Fitting a nanobody to a loop on SurE

This site on the bacterial 5'-nucleotidase SurE poses a mixed chemical problem. It is built mostly from loops, with small pieces of helix and strand, and its nonpolar side chains lie among charged groups and exposed backbone. A binder has to cover the greasy parts while compensating any polar group it takes out of water.

Target sequence: MKIILTNDDGFDHPGIKALFKELHDKHEVFLIGPDQNRSGFSSAITFLTPLRHKKYADNIYSLNGTPVDCVKVARNMLCPFEPEIVVSGINPGPNLGSDAILSGTVGAALDGRNLKYPSIAVSVASFEINDFSFAAKFVAKVLDNLDNLEIENFQILNINVPDHNEFPNPEIKITKTFLNEEEGEKNLDVSDRKNLEDGFISISPIKIDMHSNSQQQVVADWAKNL

Starting nanobody (VHH): QVQLQESGGGLVQAGGSLRLSCTTSGFTSSTKFISWFRQAPGEEREFVGAIAVISGATDYADSVEGRFTISRDNAKNTFYLQMNSLKTEDTAVYYCARWSNDLLVVNPDNPGYVWGQGTQVTVSS

Modelled complex:
């Protein structure tokens, strides 16, 4: 595969290094990440403030921008190949439920939503983890099997991996990322949050669907009295 | 095809002013920024400033902030670089460049730039 590899923790963070180590022999990998930790910038992009990249190798760059800036600069300017997927991670700390839309890790993957394969955001359920090799190997296994996945366009996979020190042999659950937390609390059996807490690898397909087809006529009927 | 032509360069005394013009041709709907760069002899090309084509918002390099101003004419085909309080270190070939991405990357080796031919500015002491 032809991969853009990024994160929100910085281009030299152990999490992205574990992904690079695992993936670069089998795949064409272009690594670009923030020059410093950009946690809490969500899906932000940089307007009007100049961006500058720095080259460390032919396929390794930093950028003084957000994780989404990194993906856009790679796709439109720096990547020497046509990318097929964005892989964003590995984030120390989970990205679940309503928190997913605030995540730079998830935001970077969402910028790859129109590529050949569903782009991947990967996080580990520990803010204190220092060994990302388990999650990196899981991502490599996912990539090896993506040709068998027939998924609609504009999807990403949001992957949350339990701490392998607490759950050394986690099974996989296909989950839902509930932006409405009340709905997630009513559907615990498929909740990404609950299943990760129970020690499963949570894989949740996510899309952006901004238009509300069901409410268009409701709004039209209301507007008749304006 | 987009083409850019700079004009207005010349010789000026230190402390003086000069206005450069950048005339664009072709359809500009994909153009997000018009940027100015300069290159002194033996130096790398450096960012001077940019204007966002739709909003008119501007940003400048620290070395020229407060002295240089980028603007656009009413016909929207010409962009200006007004250079005031000129210094001898402002001596360079000045280039305008078209940038078609939403993100302004100022590395001059970035392949996304379309360059003009340049105009010489010489500031005498």
């Amino acid at each position: 595969m032809k991969i853009i590899l990024t994160n929100d923790d910085g281009f030299d963070h152990p999490g992205i290094k574990a992904l690079f180590k695992e993936l670069h022999d089998k795949h064409e990998v272009f690594l670009i990440g923030p020059d410093q930790n950009r946690s809490g910038f969500s899906s932000a992009i940089t307007f009007l403030t100049p961006l500058r990249h720095k080259k460390y190798a032919d396929n390794i760059y930093s950028l003084n921008g957000t994780p989404v800036d990194c993906v856009k600069v790679a796709r439109n300017m720096l990547c020497p190949f046509e990318p097929e997927i964005v892989v964003s991670g590995i984030n120390p700390g989970p990205n679940l439920g309503s928190d997913a839309i605030l995540s730079g890790t998830v935001g970077a993957a969402l910028d790859g939503r129109n590529l050949k394969y569903p782009s991947i955001a990967v996080s580990v359920a520990s803010f204190e983890i220092n060994d990302f090799s388990f999650a990196a190997k899981f991502v490599a296994k996912v990539l090896d099997n993506l040709d068998n996945l027939e998924i609609e366009n504009f999807q990403i996979l949001n992957i949350n991996v339990p701490d392998h020190n607490e759950f050394p042999n986690p099974e996989i659950k296909i989950t839902k990322t509930f932006l409405n937390e009340e709905e997630g609390e009513k559907n615990l059996d498929v909740s990404d949050r609950k299943n990760l807490e129970d020690g499963f690898i949570s894989i949740s397909p996510i899309k952006i669907d901004m238009h509300s087809n069901s409410q268009q006529q409701v709004v039209a009927d209301w507007a008749k009295n304006l | 095809q987009v083409q850019l032509q700079e004009s207005g360069g010349g010789l000026v005394q230190a402390g003086g002013s000069l206005r450069l013009s950048c005339t664009t041709s072709g359809f500009t709907s994909s153009t997000k920024f018009i940027s100015w760069f300069r290159q002194a002899p033996g130096e790398e090309r450096e960012f001077v400033g940019a204007i966002a084509v739709i909003s008119g918002a501007t940003d400048y390099a620290d070395s020229v902030e407060g002295r240089f101003t980028i603007s656009r004419d009413n016909a929207k085909n010409t962009f200006y670089l007004q250079m005031n309080s000129l210094k001898t270190e402002d001596t360079a070939v000045y280039y305008c460049a078209r940038w078609s991405n939403d993100l302004l990357v100022v590395n001059p080796d970035n392949p996304g730039y379309v360059w003009g031919q340049g105009t010489q500015v010489t500031v005498s002491s």

All structures and binding outcomes here are computer predictions, not measurements. Residues are numbered sequentially along each chain, not by an antibody scheme.

At the start, the binder's CDR3 runs along the target loop. Its Leu104 and Val106 form backbone hydrogen bonds with the backbone of target Leu51, and its Asn107 bonds to the backbone of target His53. Binder Leu103 lies against target Leu51, Asp69 and Lys72, while binder Trp99, Asn101, Val105 and Pro111 gather around target Met77. Outside CDR3, binder Phe33 and Ala57 meet target Leu48, and binder Asp59 meets target Pro50.

Step 1 is D102E in CDR3, and the predicted effect is positive. Binder Asp102 only grazes target Thr46 and Phe47, whereas glutamate rests against that phenylalanine. Binder Leu103 also picks up target Ile45. The charge is unchanged, so the benefit probably comes from the reach of the extra methylene. This design becomes the running best.

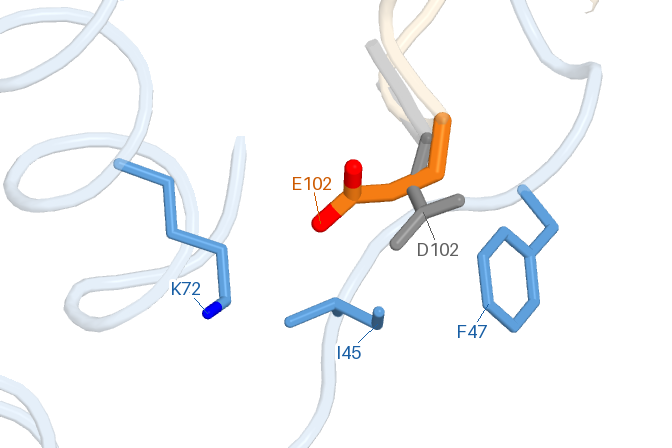
D102E, with the old side chain in gray, the new one in orange, and target Ile45, Phe47 and Lys72 in blue. In every panel, a dashed line is a polar contact in that particular model; the text follows the consensus of the predictions, so the two can differ.

Step 2, N107D/P111D in CDR3, has a strongly negative predicted effect. In the running best, binder Asn107 lies against target Arg52 and His53, and binder Pro111 now only brushes target Met77. The variant cannot be placed reliably on the target. Added carboxylates may be costly to desolvate, and losing proline may loosen the loop, but this step cannot separate the causes. Neither substitution is kept.

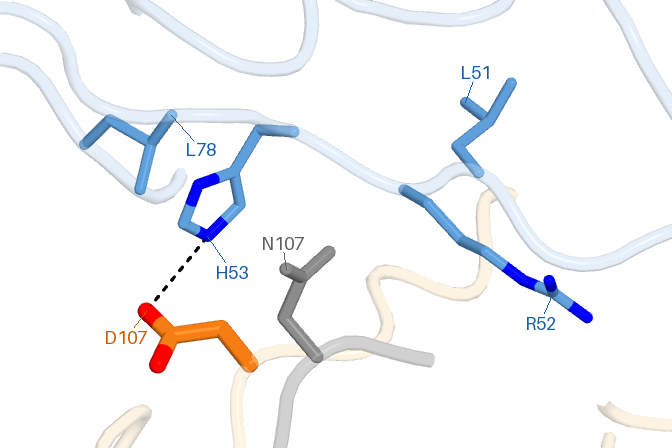
N107D beside target Leu51, Arg52, His53 and Leu78.

Step 3 spans CDR2 and CDR3 with A57F/L103Y, and the predicted effect is negative by a wide margin. Binder Ala57 normally touches target Leu48, while binder Leu103 fits among target Ile45, Leu51, Asp69 and Lys72. With aromatic rings at both positions, no dependable complex emerges, so crowding is only a guess. The running best stands.

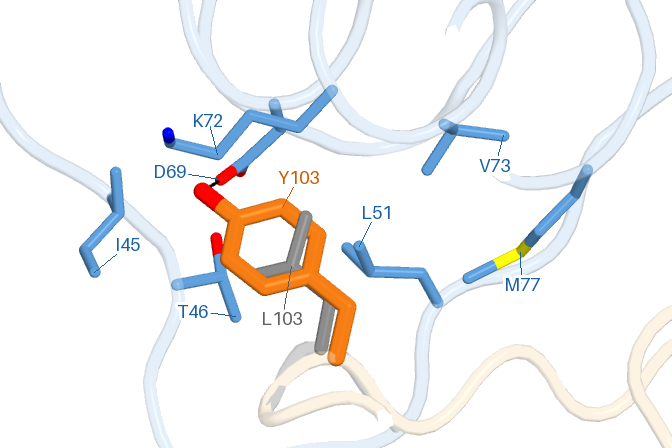
L103Y among target residues including Ile45, Leu51, Asp69 and Lys72.

For step 4, L103N/V105S in CDR3, the predicted effect is large and negative. Polar groups replace the leucine beside target Ile45 and Leu51 and the valine against target Met77, and the binding geometry becomes uncertain. An amide and a hydroxyl are probably poor partners for these nonpolar surfaces, though each one's share of the loss is unknown. Both are dropped.

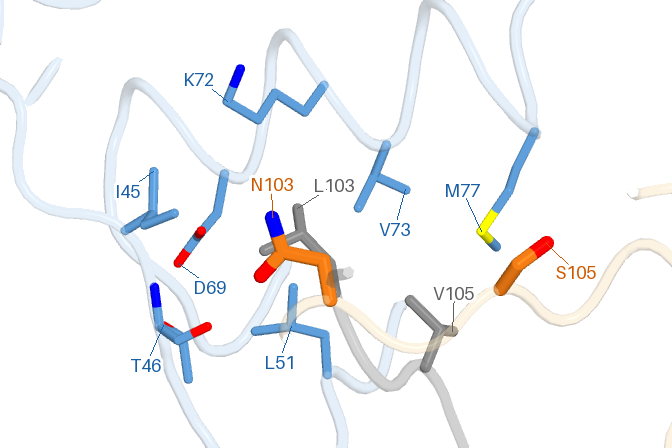
L103N/V105S with target residues including Ile45, Leu51, Val73 and Met77.

Step 5 makes A57R/D59A in CDR2, with a positive predicted effect. Binder Arg57 keeps the contact that alanine had with target Leu48. Binder Asp59 had been resting on target Leu48 and Pro50, which the smaller Ala59 hardly reaches, and binder Leu104 now settles against Pro50. Removing a carboxylate from a nonpolar patch may help, as may arginine's long aliphatic stem, but neither is tested alone. Both join D102E in the running best.

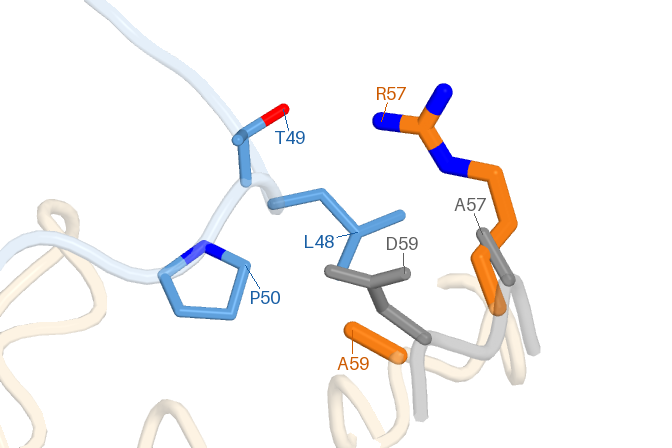
A57R/D59A near target Leu48, Thr49 and Pro50.

Step 6 takes N107D alone, and its predicted effect is negative. Aspartate preserves the contacts with target Arg52 and His53, including the bond to the histidine's backbone. It even adds a hydrogen bond to His53, and binder Val105 gains target Leu51. These contacts do not explain the loss, although the cost of partly burying a charge might. Asn107 stays.

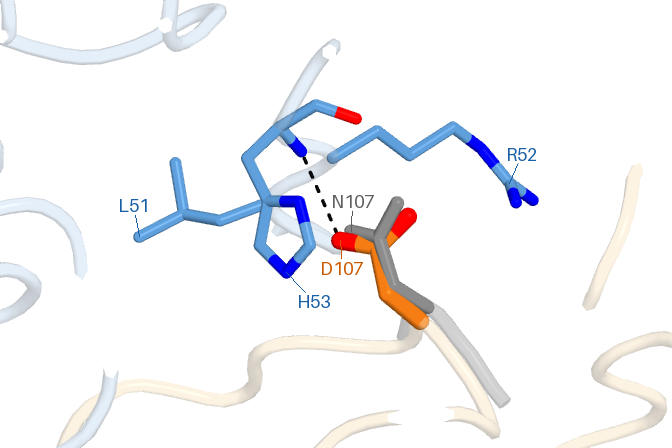
N107D with target Leu51, Arg52 and His53.

In step 7, Y113L in CDR3, the predicted effect is essentially neutral. Neither tyrosine nor leucine makes lasting contact with the target here, which fits the lack of change. The substitution is not carried forward.

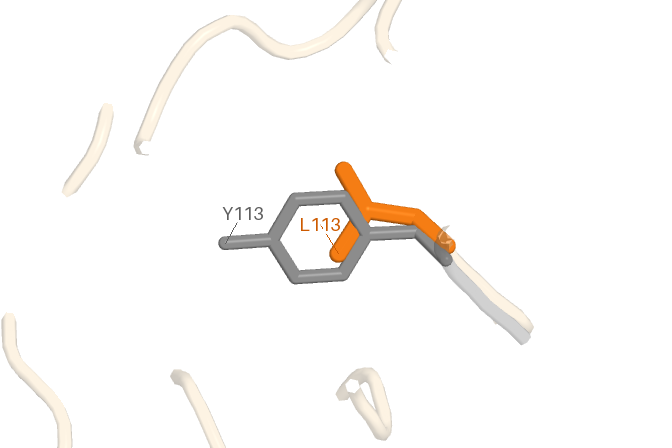
Y113L, with no target residue close enough to draw.

Step 8 is T58I/V106K, and the predicted effect is sharply negative. Thr58 in CDR2 only skims target Leu48, but Val106 in CDR3 lies against target Pro50 and Arg52 and pairs with the Leu51 backbone. The variant has no trustworthy placement. A lysine next to target Arg52 could be repelled and disturb that pairing, though a contribution from Ile58 cannot be excluded. The pair is discarded.

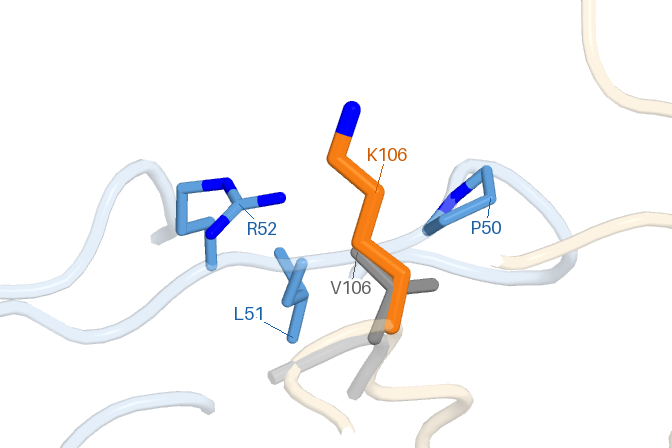
V106K beside target Pro50, Leu51 and Arg52.

Step 9, V105L in CDR3, gives a negative predicted effect. Valine contacts target Met77, and leucine keeps that contact while extending to target Leu51, Arg52 and His53. The wider footprint does not account for the result. One possibility is that beta-branched valine better supports an extended backbone between its hydrogen-bonded neighbours. The running best keeps Val105.

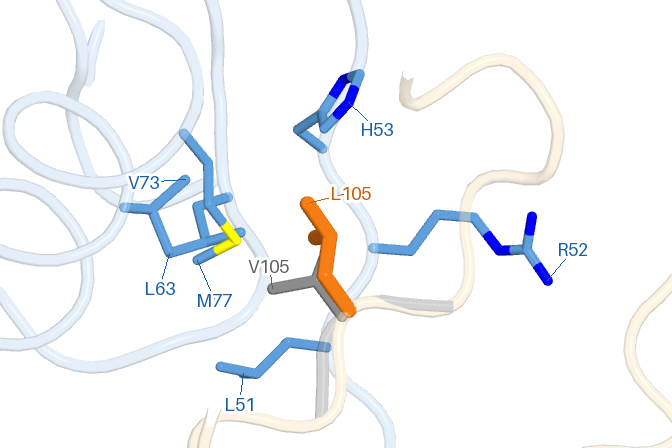
V105L with target Leu51, Arg52, His53, Leu63, Val73 and Met77.

With N107Y/D109Q in CDR3, step 10 has a strongly negative predicted effect. A bulky ring replaces the small amide beside target Arg52 and His53, and binder Asp109, at the fringe of His53, loses its charge. No reliable arrangement is found. Tyrosine may fit poorly where asparagine bonds to the target backbone, but the substitutions are confounded. Neither is retained.

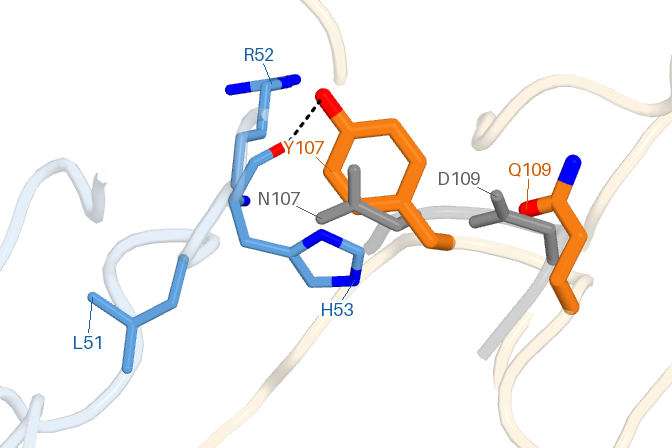
N107Y/D109Q near target Leu51, Arg52 and His53.

Step 11 isolates L103Y, and the predicted effect is negative. Tyrosine still meets target Ile45 and Lys72 but loses Leu51 and Asp69, while binder Val105 gains target Val73. A flat ring seems to fill this recess less well than a branched aliphatic chain. The loss is milder than in step 3, hinting that A57F added to that one, although the running best has changed since. Leu103 remains.

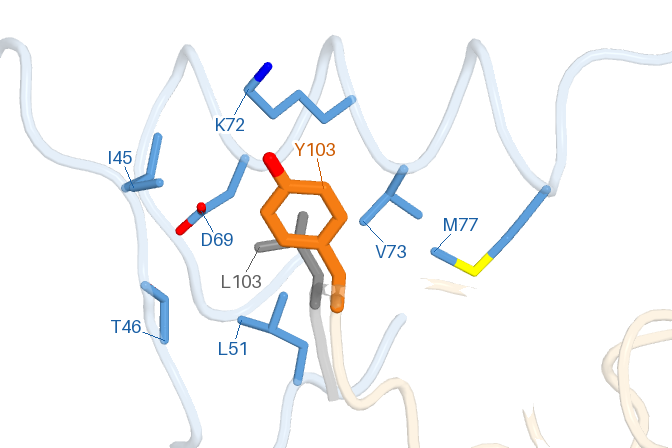
L103Y with nearby target residues including Ile45, Leu51, Asp69, Lys72 and Val73.

Step 12 introduces V106Y/N110M in CDR3, and the predicted effect is heavily negative. Binder Asn110 has only glancing contact with target His53 and Met77, whereas Val106 belongs to the backbone-paired stretch. The complex is too uncertain to read. Tyrosine may be too large to sit by target Pro50 and Arg52, but the methionine could also matter. The running best is unchanged.

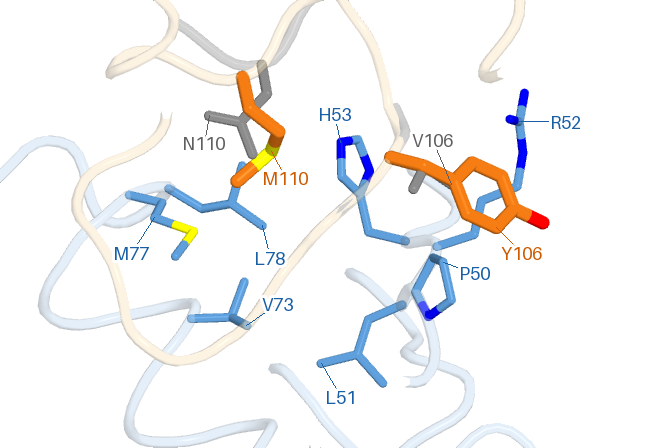
V106Y/N110M with target residues including Pro50, Arg52, His53 and Met77.

For step 13, T58S/N107L in CDR2 and CDR3, the predicted effect is again strongly negative. The variant finds no convincing position on the target. Serine is a modest change at the edge of target Leu48, while leucine removes side-chain hydrogen bonding beside target His53. That makes N107L the likelier cause, though it is not isolated. Both are set aside.

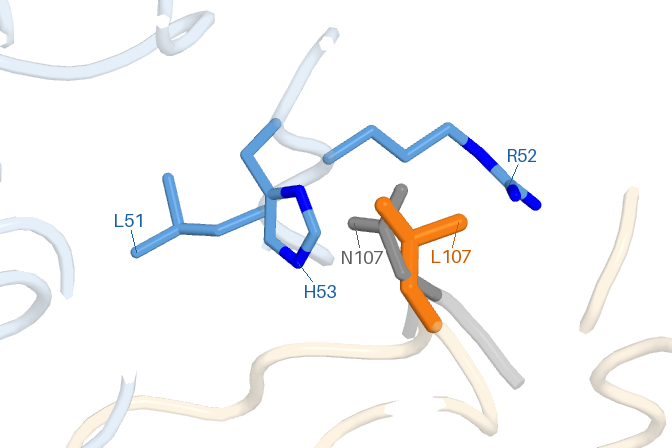
N107L beside target Leu51, Arg52 and His53.

Step 14 is L104M/Y113L in CDR3, and the predicted effect is positive. Binder Met104 keeps the backbone bond to target Leu51 and the contact with Pro50, and its flexible chain also reaches target Leu48. Binder Leu113 stays clear of the target. Elsewhere, binder Phe33 and Ala52 gain target Phe47, and framework Phe37 gains target Pro50. In exchange, binder Arg57 leaves target Leu48, and binder Trp99 and Asn101 leave target Met77. Because Y113L alone was neutral on the same running best, methionine is the probable source of the gain. Both substitutions are kept.

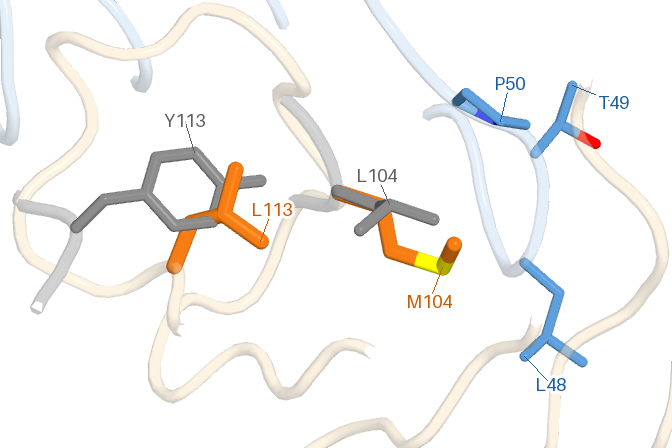
L104M/Y113L, shown with target Leu48, Thr49 and Pro50.

The overall best design is A57R/D59A/D102E/L104M/Y113L, with a confidently modelled interface and far better predicted binding than the start.

Final sequence: QVQLQESGGGLVQAGGSLRLSCTTSGFTSSTKFISWFRQAPGEEREFVGAIAVISGRTAYADSVEGRFTISRDNAKNTFYLQMNSLKTEDTAVYYCARWSNELMVVNPDNPGLVWGQGTQVTVSS

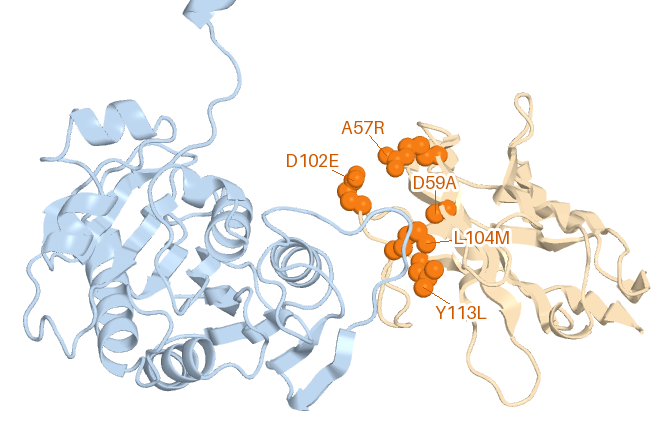
The whole final complex, with the target in pale blue, the binder in pale orange, and the side chains that differ from the start as orange spheres.

For this target, the predictions favor an interface carried by binder positions 103 to 107, with the backbones of 104 and 106 paired to target Leu51. They prefer leucine at 103 in the recess by target Ile45 and Lys72, flexible methionine at 104 across target Leu48 and Pro50, compact valines at 105 and 106, and a neutral asparagine at 107 bonded to the backbone of target His53. Around this core, they favor covering target Phe47, Leu48 and Pro50, with glutamate rather than aspartate at binder position 102 and with binder Arg57 and Ala59 as a pair. Position 113 accepts either tyrosine or leucine.

The clearest things to avoid in the binder are tyrosine at 103, leucine at 105 and aspartate at 107, each unfavorable on its own in the predictions even though the last two add contacts. Small polar side chains at 103 and 105, lysine or tyrosine at 106, and tyrosine or leucine at 107 also look risky, though that evidence comes only from paired substitutions.